The target was an Activator of Hsp90 ATPase-like protein from Rhodobacterales.

Target sequence: MTDTKTLTFSRTLAADPDRVATALTNAAARMEWGTPDADMVVLIDGQPDPAPGVREVSTCGPRDNPYVTVHTDWIEITPSRISYAETLIAEGDAFATSLAIFTLTATGARTDLDATILVASFAGEEALAEVEGGWTHTIESLSQYVA

Starting minibinder: MSLLEKAREVIRMARESEDPEEVEALLEGAYAYARRASEEDPKSKRQEHLARSIRLEVYVLMRKKGMRPPGVKLSEEEYIALADRYLRRYLARR

Backbone model:
């Protein structure tokens, strides 16, 4: 039984790399595309600009009970690479963490996005599967947002 | 009430309950409601995103309370029936 999984995604996005990088790092953008429907919420309060070594604290989940606290620890922010650790906390305990590495390559006016995400679950294999589904949804939402 | 609305309500009830048997029934019911919702409309990405978050909430809560993972002891239908009874009683008081 394994509590870790490496996810990979590849997408050609209908936006230049600067727009994709902004979508991945800008708090207002992330609150908008992070949950594009009324049933879910992403709330990021009073934070410094994203930079290596900076922690962002946010809250997410169903709108009537956003039960997850998220720590996003920025590691790399360059024109071609966005990397961060994302730790999910509920009921006072971390239940999962992910190391996300996004590589952005210009292809004409568009971007080839390659994402490698190492997910660790501290709450079992079933929680791992749900977190994986969440990353899949996240990549699709980003793709739609920048188009 | 939709299945996901029921799920959210019974989770709220479980967070307020001091009765272990009731808490188990409500959390198992919430998980069952959310699984059923995914099965009934597998094409809706919006509904699946919410259902996933609800299933994860139940799993985290049950683990924090020292309970076994959901969906083991009874069938999905049995858990739904049990949770429906608790929810019906709760709503009648309001």
């Amino acid at each position: 039984m394994t509590d870790t999984k490496t996810l990979t995604f590849s997408r050609t996005l209908a936006a230049d790399p600067d727009r994709v990088a902004t979508a991945l790092t800008n708090a207002a953008a992330r609150m908008e595309w992070g949950t594009p429907d009324a049933d879910m919420v992403v709330l990021i309060d009073g934070q410094p600009d994203p930079a290596p070594g900076v922690r962002e604290v946010s809250t997410c989940g169903p709108r009537d009970n956003p039960y997850v606290t998220v720590h996003t620890d920025w590691i790399e922010i360059t024109p071609s690479r966005i990397s961060y650790a994302e730790t999910l906390i509920a009921e006072g305990d971390a239940f999962a963490t992910s190391l996300a590495i996004f590589t952005l390559t210009a292809t004409g006016a568009r971007t080839d996005l390659d994402a490698t995400i190492l997910v660790a679950s501290f709450a079992g294999e079933e929680a791992l599967a749900e977190v994986e589904g969440g990353w899949t949804h996240t990549i699709e939402s980003l793709s739609q947002y920048v188009a | 009430m939709s299945l996901l609305e029921k799920a959210r309500e019974v989770i709220r009830m479980a967070r307020e309950s001091e009765d272990p048997e009731e808490v188990e029934a409500l959390l198992e019911g919430a998980y069952a409601y959310a699984r059923r919702a995914s099965e009934e409309d597998p094409k809706s990405k919006r509904q699946e995103h919410l259902a996933r978050s609800i299933r994860l909430e139940v799993y985290v809560l049950m683990r924090k309370k020292g309970m076994r993972p959901p969906g083991v002891k009874l069938s999905e239908e049995e858990y739904i029936a049990l949770a429906d009874r608790y929810l019906r009683r709760y709503l009648a008081r309001r």

All structures and effects described here were computed, not measured in experiments.

## Mutant 1: I54Y

I54Y was predicted to bind better than the starting design. Ile54, on the binder's third helix, had made no steady contact, whereas tyrosine reached the target's Pro62. Aromatic rings stack well against proline, which probably explained the gain. This mutant became the reference.

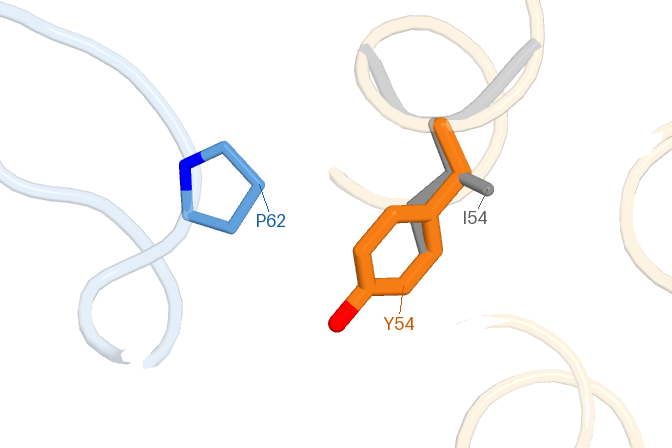
I54Y beside target Pro62, with the old side chain in gray, the new one in orange and the target in blue. The close-ups each come from a single predicted structure, whose polar contacts are dashed; only those that persist from model to model count as bonds in the text.

## Mutant 2: R46K/R52H/R55W

R46K/R52H/R55W gave a large predicted loss, with no reliable bound structure. In the reference, binder Arg46 formed a salt bridge with target Asp39, while Arg52 and Arg55 paired with target Glu130. Lysine kept its charge, but histidine and tryptophan may have left Glu130 without a positive partner.

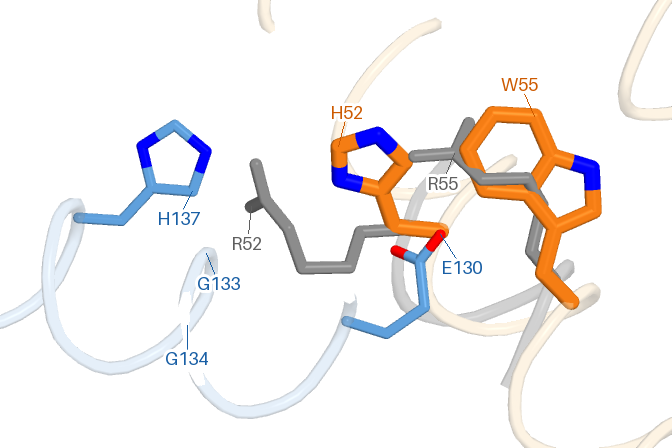
R52H and R55W with target Glu130, Gly133, Gly134 and His137.

## Mutant 3: R8H/R46M/Y59E/K64R

R8H/R46M/Y59E/K64R was predicted to bind far worse, and its placement was uncertain. Binder Arg8, Arg46 and Lys64 had paired with target Asp64, Asp39 and Asp93, respectively, and Tyr59 had rested against target Glu126 and Ala127. Removing positive charge while placing a glutamate near Glu126 plausibly suited this acidic surface poorly.

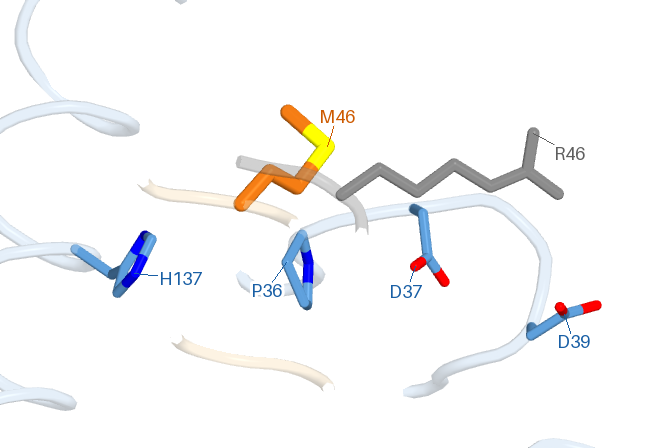
R46M with target Pro36, Asp37, Asp39 and His137.

## Mutant 4: R46E

R46E was predicted to be tolerated, with little change either way. At the start of the binder's third helix, glutamate still touched target Asp37 but lost arginine's salt bridge to Asp39. That bridge therefore seemed dispensable. With no gain, the reference kept Arg46.

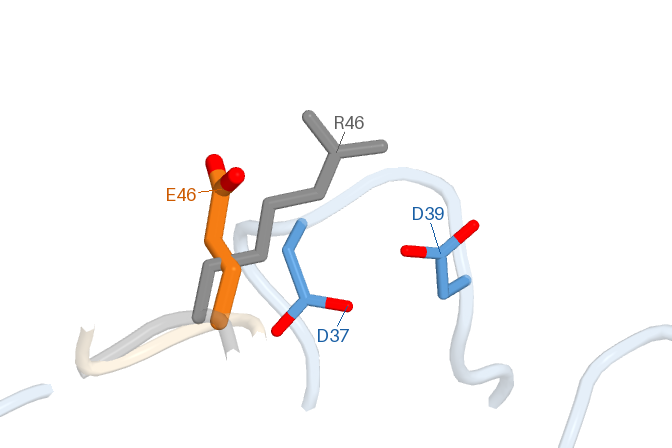
R46E with target Asp37 and Asp39.

## Mutant 5: E57T

Predicted affinity decreased sharply with E57T. Binder Glu57, midway along the third helix, had hydrogen-bonded to target Asn65 and lain against Tyr67, with a backbone hydrogen bond there too. Threonine touched target Glu91 instead, and binder Arg8 lost its packing against target Asp64. The short, branched side chain probably could not reach the Asn65 loop, and the mutation was dropped.

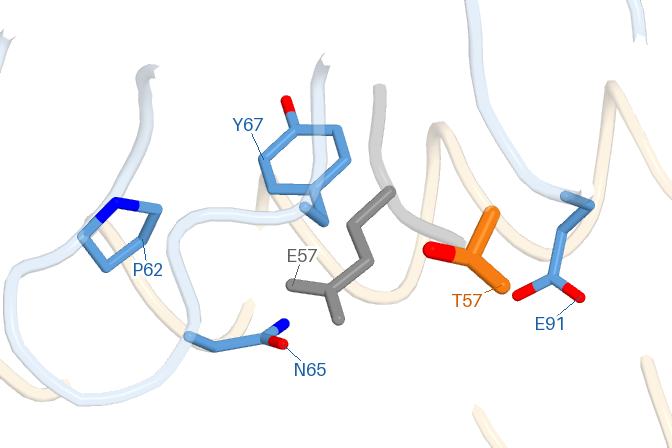
E57T with target Pro62, Asn65, Tyr67 and Glu91.

## Mutant 6: H49Q

H49Q left predicted affinity about the same. Binder His49 had touched target Met40 and His137, and glutamine kept only His137. Nearby, binder Arg52 gained a hydrogen bond to the backbone of target Glu130. The histidine ring appeared unnecessary, but the reference stayed unchanged.

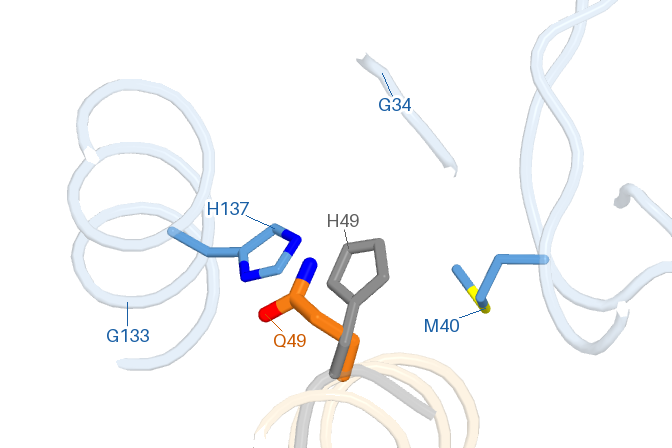
H49Q with target Gly34, Met40, Gly133 and His137.

## Mutant 7: R36E/H49N/P69S/R89E

The predicted effect of R36E/H49N/P69S/R89E was positive. Binder Asn49 kept the contact with target His137 and gave up Met40. Ser69, in a binder loop, only grazed target Glu126, and positions 36 and 89 made no steady contact before or after. Binder Arg52 settled against target Gly134 but lost its salt bridge to Glu130. These contacts did not clearly explain the gain. All four mutations entered the reference.

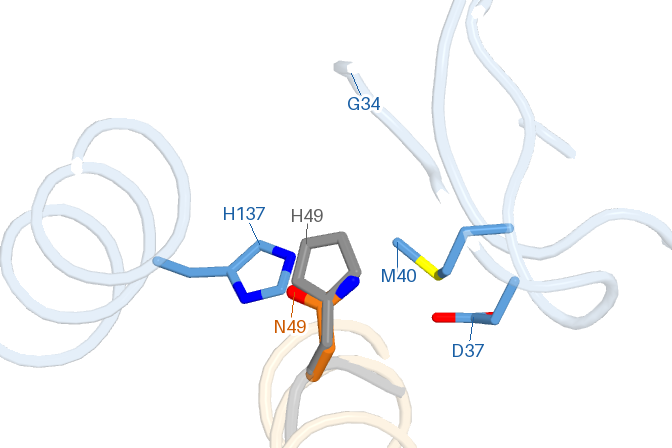
H49N with target Gly34, Asp37, Met40 and His137.

## Mutant 8: R52Y/L61K/R63L

R52Y/L61K/R63L was predicted to be very damaging and yielded no trustworthy complex. Binder Arg52 had lain along target Glu130, Gly133 and Gly134, Leu61 had touched target Glu91, and Arg63 had hydrogen-bonded to the backbone of target Phe122. Leucine's side chain cannot make that bond, and a rigid tyrosine may have fitted the glycine-rich helix surface poorly.

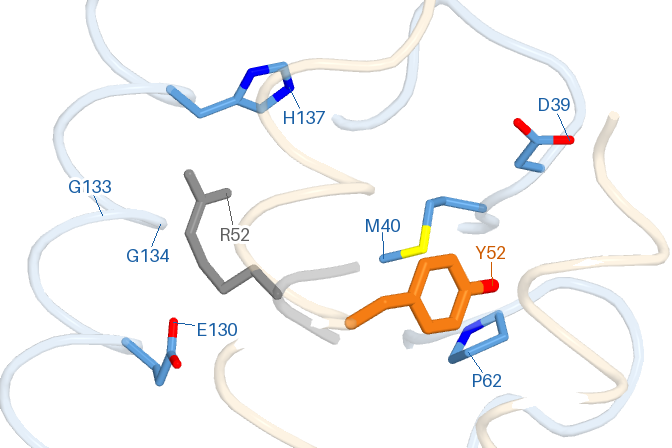
R52Y laid onto the reference pose, with target Asp39, Met40, Pro62, Glu130, Gly133, Gly134 and His137.

## Mutant 9: R15I/Y31F/E57A/V60A

Predicted affinity fell steeply for R15I/Y31F/E57A/V60A, which could not be placed reliably. Binder Arg15 had formed a salt bridge with target Glu91, and Val60 had nestled against target Ala90, Glu91 and Phe95. Tyr31 had no steady contact. Losing the reach of Glu57 could have been enough, judging by E57T, though the other changes may have contributed.

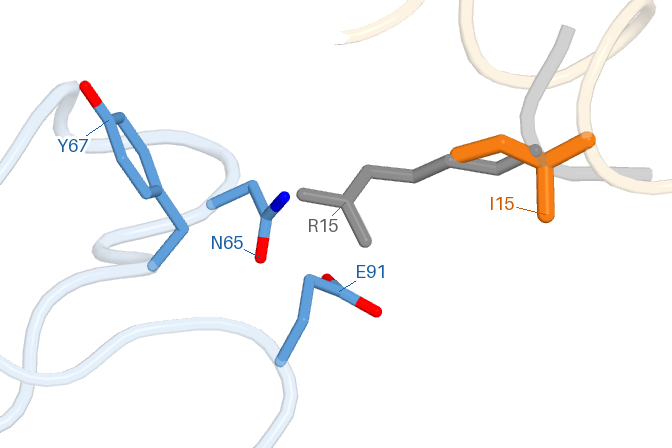
R15I laid onto the reference pose, with target Asn65, Tyr67 and Glu91.

## Mutant 10: R46L/L56A/E57R/V60A

For R46L/L56A/E57R/V60A, the predicted effect was strongly negative, and the binding mode was unresolved. Binder Leu56 and Val60, a helical turn apart, had both covered target Phe95. Alanines probably left this hydrophobic patch underfilled, while arginine reversed the charge at position 57, beside target Asn65 and Tyr67. Given R46E, position 46 was a less likely cause.

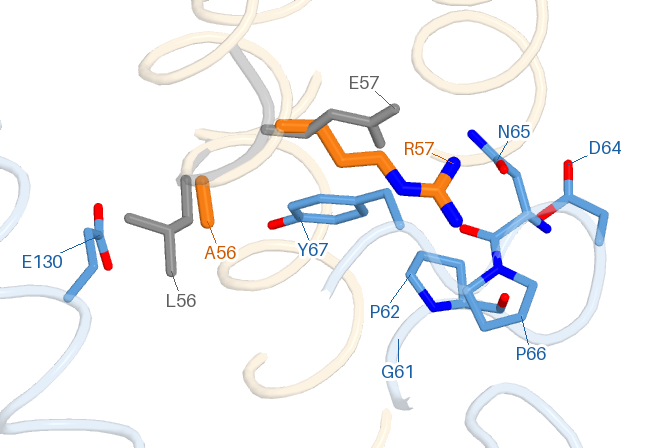
E57R and L56A laid onto the reference pose, with target Gly61, Pro62, Asp64, Asn65, Pro66, Tyr67 and Glu130.

## Mutant 11: R15I/K45R/L50F/Y59L

R15I/K45R/L50F/Y59L brought a large predicted loss and no dependable pose. Binder Arg15 and Lys45 had paired with target Glu91 and Glu140, respectively. Leu50 had sat against target Asp39 and Pro62, and Tyr59 had hydrogen-bonded to target Glu126. The missing Arg15 charge or crowding by phenylalanine might have mattered, but neither was tested alone.

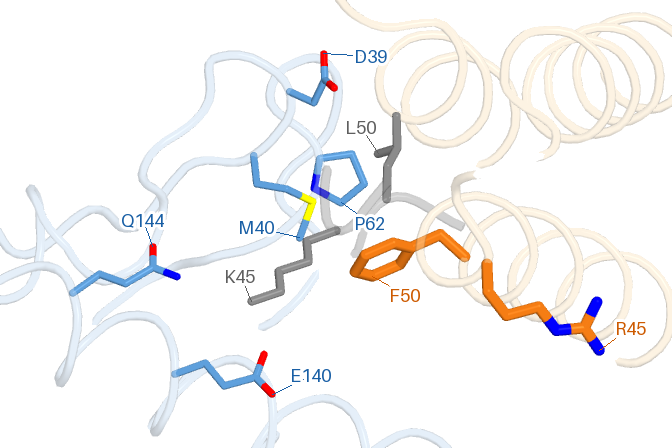
L50F and K45R laid onto the reference pose, with target Asp39, Met40, Pro62, Glu140 and Gln144.

## Mutant 12: Y54F/Y59I/E76R

Predicted affinity increased with Y54F/Y59I/E76R. Binder Phe54 stayed against target Pro62, suggesting that the ring mattered more than the hydroxyl. Ile59 still touched target Glu126 and Ala127, without tyrosine's hydrogen bond or its contact with Glu130, and binder Val60 lost touch with target Glu91. Position 76, on the fourth helix, made no steady contact, though arginine made the binder more positive toward an acidic target. No single mutation could be credited, and all three were carried forward.

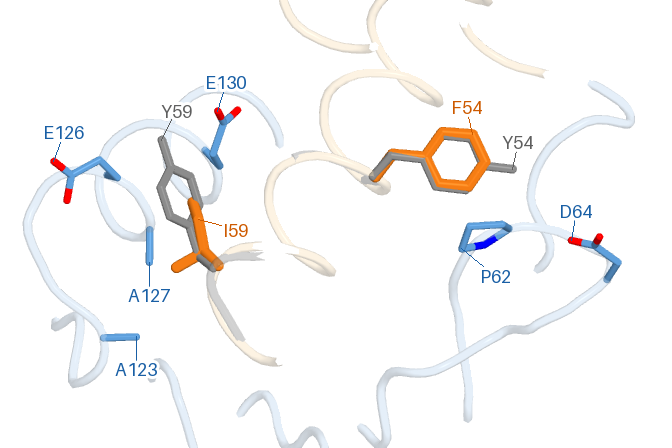
Y59I and Y54F with target Pro62, Asp64, Ala123, Glu126, Ala127 and Glu130.

## Mutant 13: R15Q/E57Q/I59R/R63Y

R15Q/E57Q/I59R/R63Y was predicted to bind worse. Binder Gln15 traded the salt bridge with target Glu91 for a hydrogen bond, while Gln57 retained target Asn65 and Tyr67 and also bonded to Glu91. Arg59 paired with target Glu126 but left Ala127, and Tyr63 lost the bond to the target's Phe122 backbone. The binder shifted, with its Arg46 replacing Arg8 in a salt bridge to target Asp64. The new polar contacts apparently did not make up for those lost.

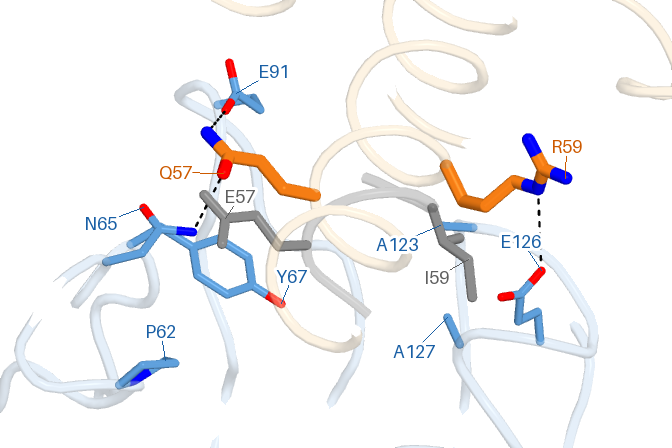
E57Q and I59R with target Pro62, Asn65, Tyr67, Glu91, Ala123, Glu126 and Ala127.

## Mutant 14: K45Y/N49H/R52M/R55Y

A large predicted loss followed K45Y/N49H/R52M/R55Y, with no convincing bound arrangement. Binder Lys45 had only brushed the target, and histidine at 49 had been accommodated earlier. Suspicion thus fell on the two arginines lying against target Glu130, especially Arg55, which supplied the salt bridge.

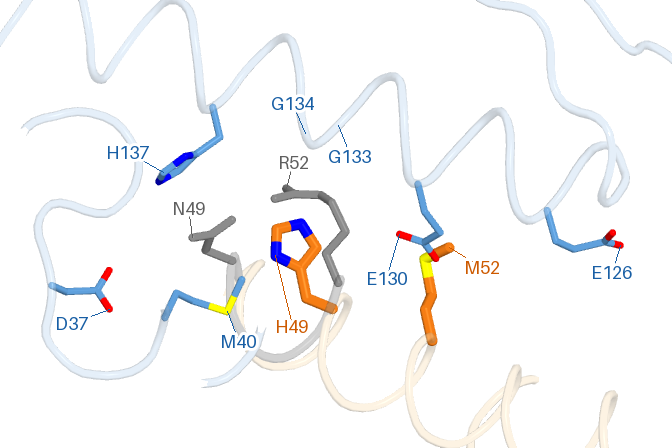
N49H and R52M laid onto the reference pose, with target Asp37, Met40, Glu126, Glu130, Gly133, Gly134 and His137.

## Mutant 15: Y31F/R46L/F54I/R55Y

Y31F/R46L/F54I/R55Y was predicted to bind much worse, and its position on the target was unclear. Binder Tyr31 had been marginal, and the Arg46 bridge had seemed expendable. More likely causes were the loss of the ring against target Pro62 and of the Arg55 charge beside target Glu130.

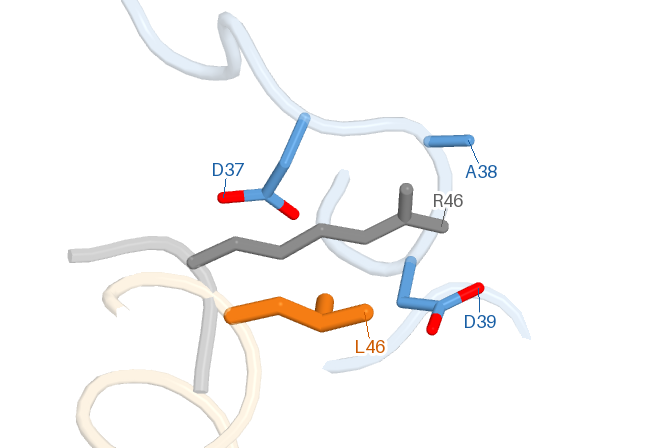
R46L with target Asp37, Ala38 and Asp39.

## What the predictions favored

The best design was mutant 12, carrying R36E/H49N/I54F/Y59I/P69S/E76R/R89E. It had a confidently modelled interface and was predicted to bind far better than the start.

Final sequence: MSLLEKAREVIRMARESEDPEEVEALLEGAYAYAREASEEDPKSKRQENLARSFRLEVIVLMRKKGMRSPGVKLSREEYIALADRYLREYLARR

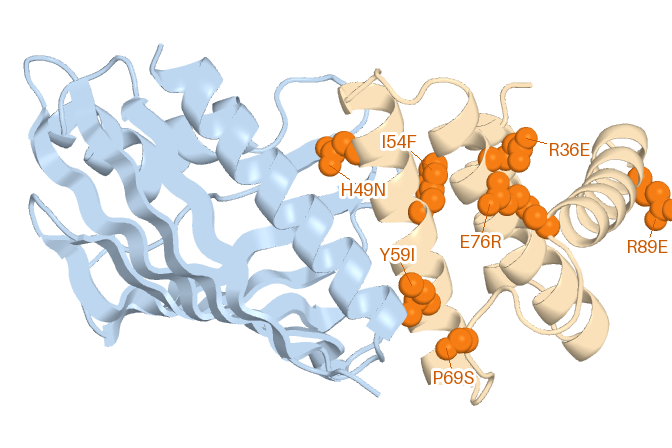
The final complex, with the target in pale blue, the binder in pale orange and side chains that differ from the start as orange spheres.

The binder's third helix carried most of the interface. Single mutations gave the clearest evidence: the predictions favored an aromatic ring at 54 against target Pro62, and glutamate over threonine at 57, reaching target Asn65 and Tyr67.

Combined mutations suggested keeping hydrophobic Leu56 and Val60 over target Phe95, Leu50 beside target Pro62, and Arg63 at the target's Phe122 backbone. They also favored positive side chains facing the target's acids: Arg52 and Arg55 at Glu130, Arg8 at Asp64, Arg15 at Glu91 and Lys64 at Asp93. Binder positions 46 and 49 were more permissive, and 59 accepted tyrosine or isoleucine.

The changes to avoid, according to the predictions, were shortening residue 57 and, less certainly, shrinking the hydrophobic pair or removing the arginines around target Glu130.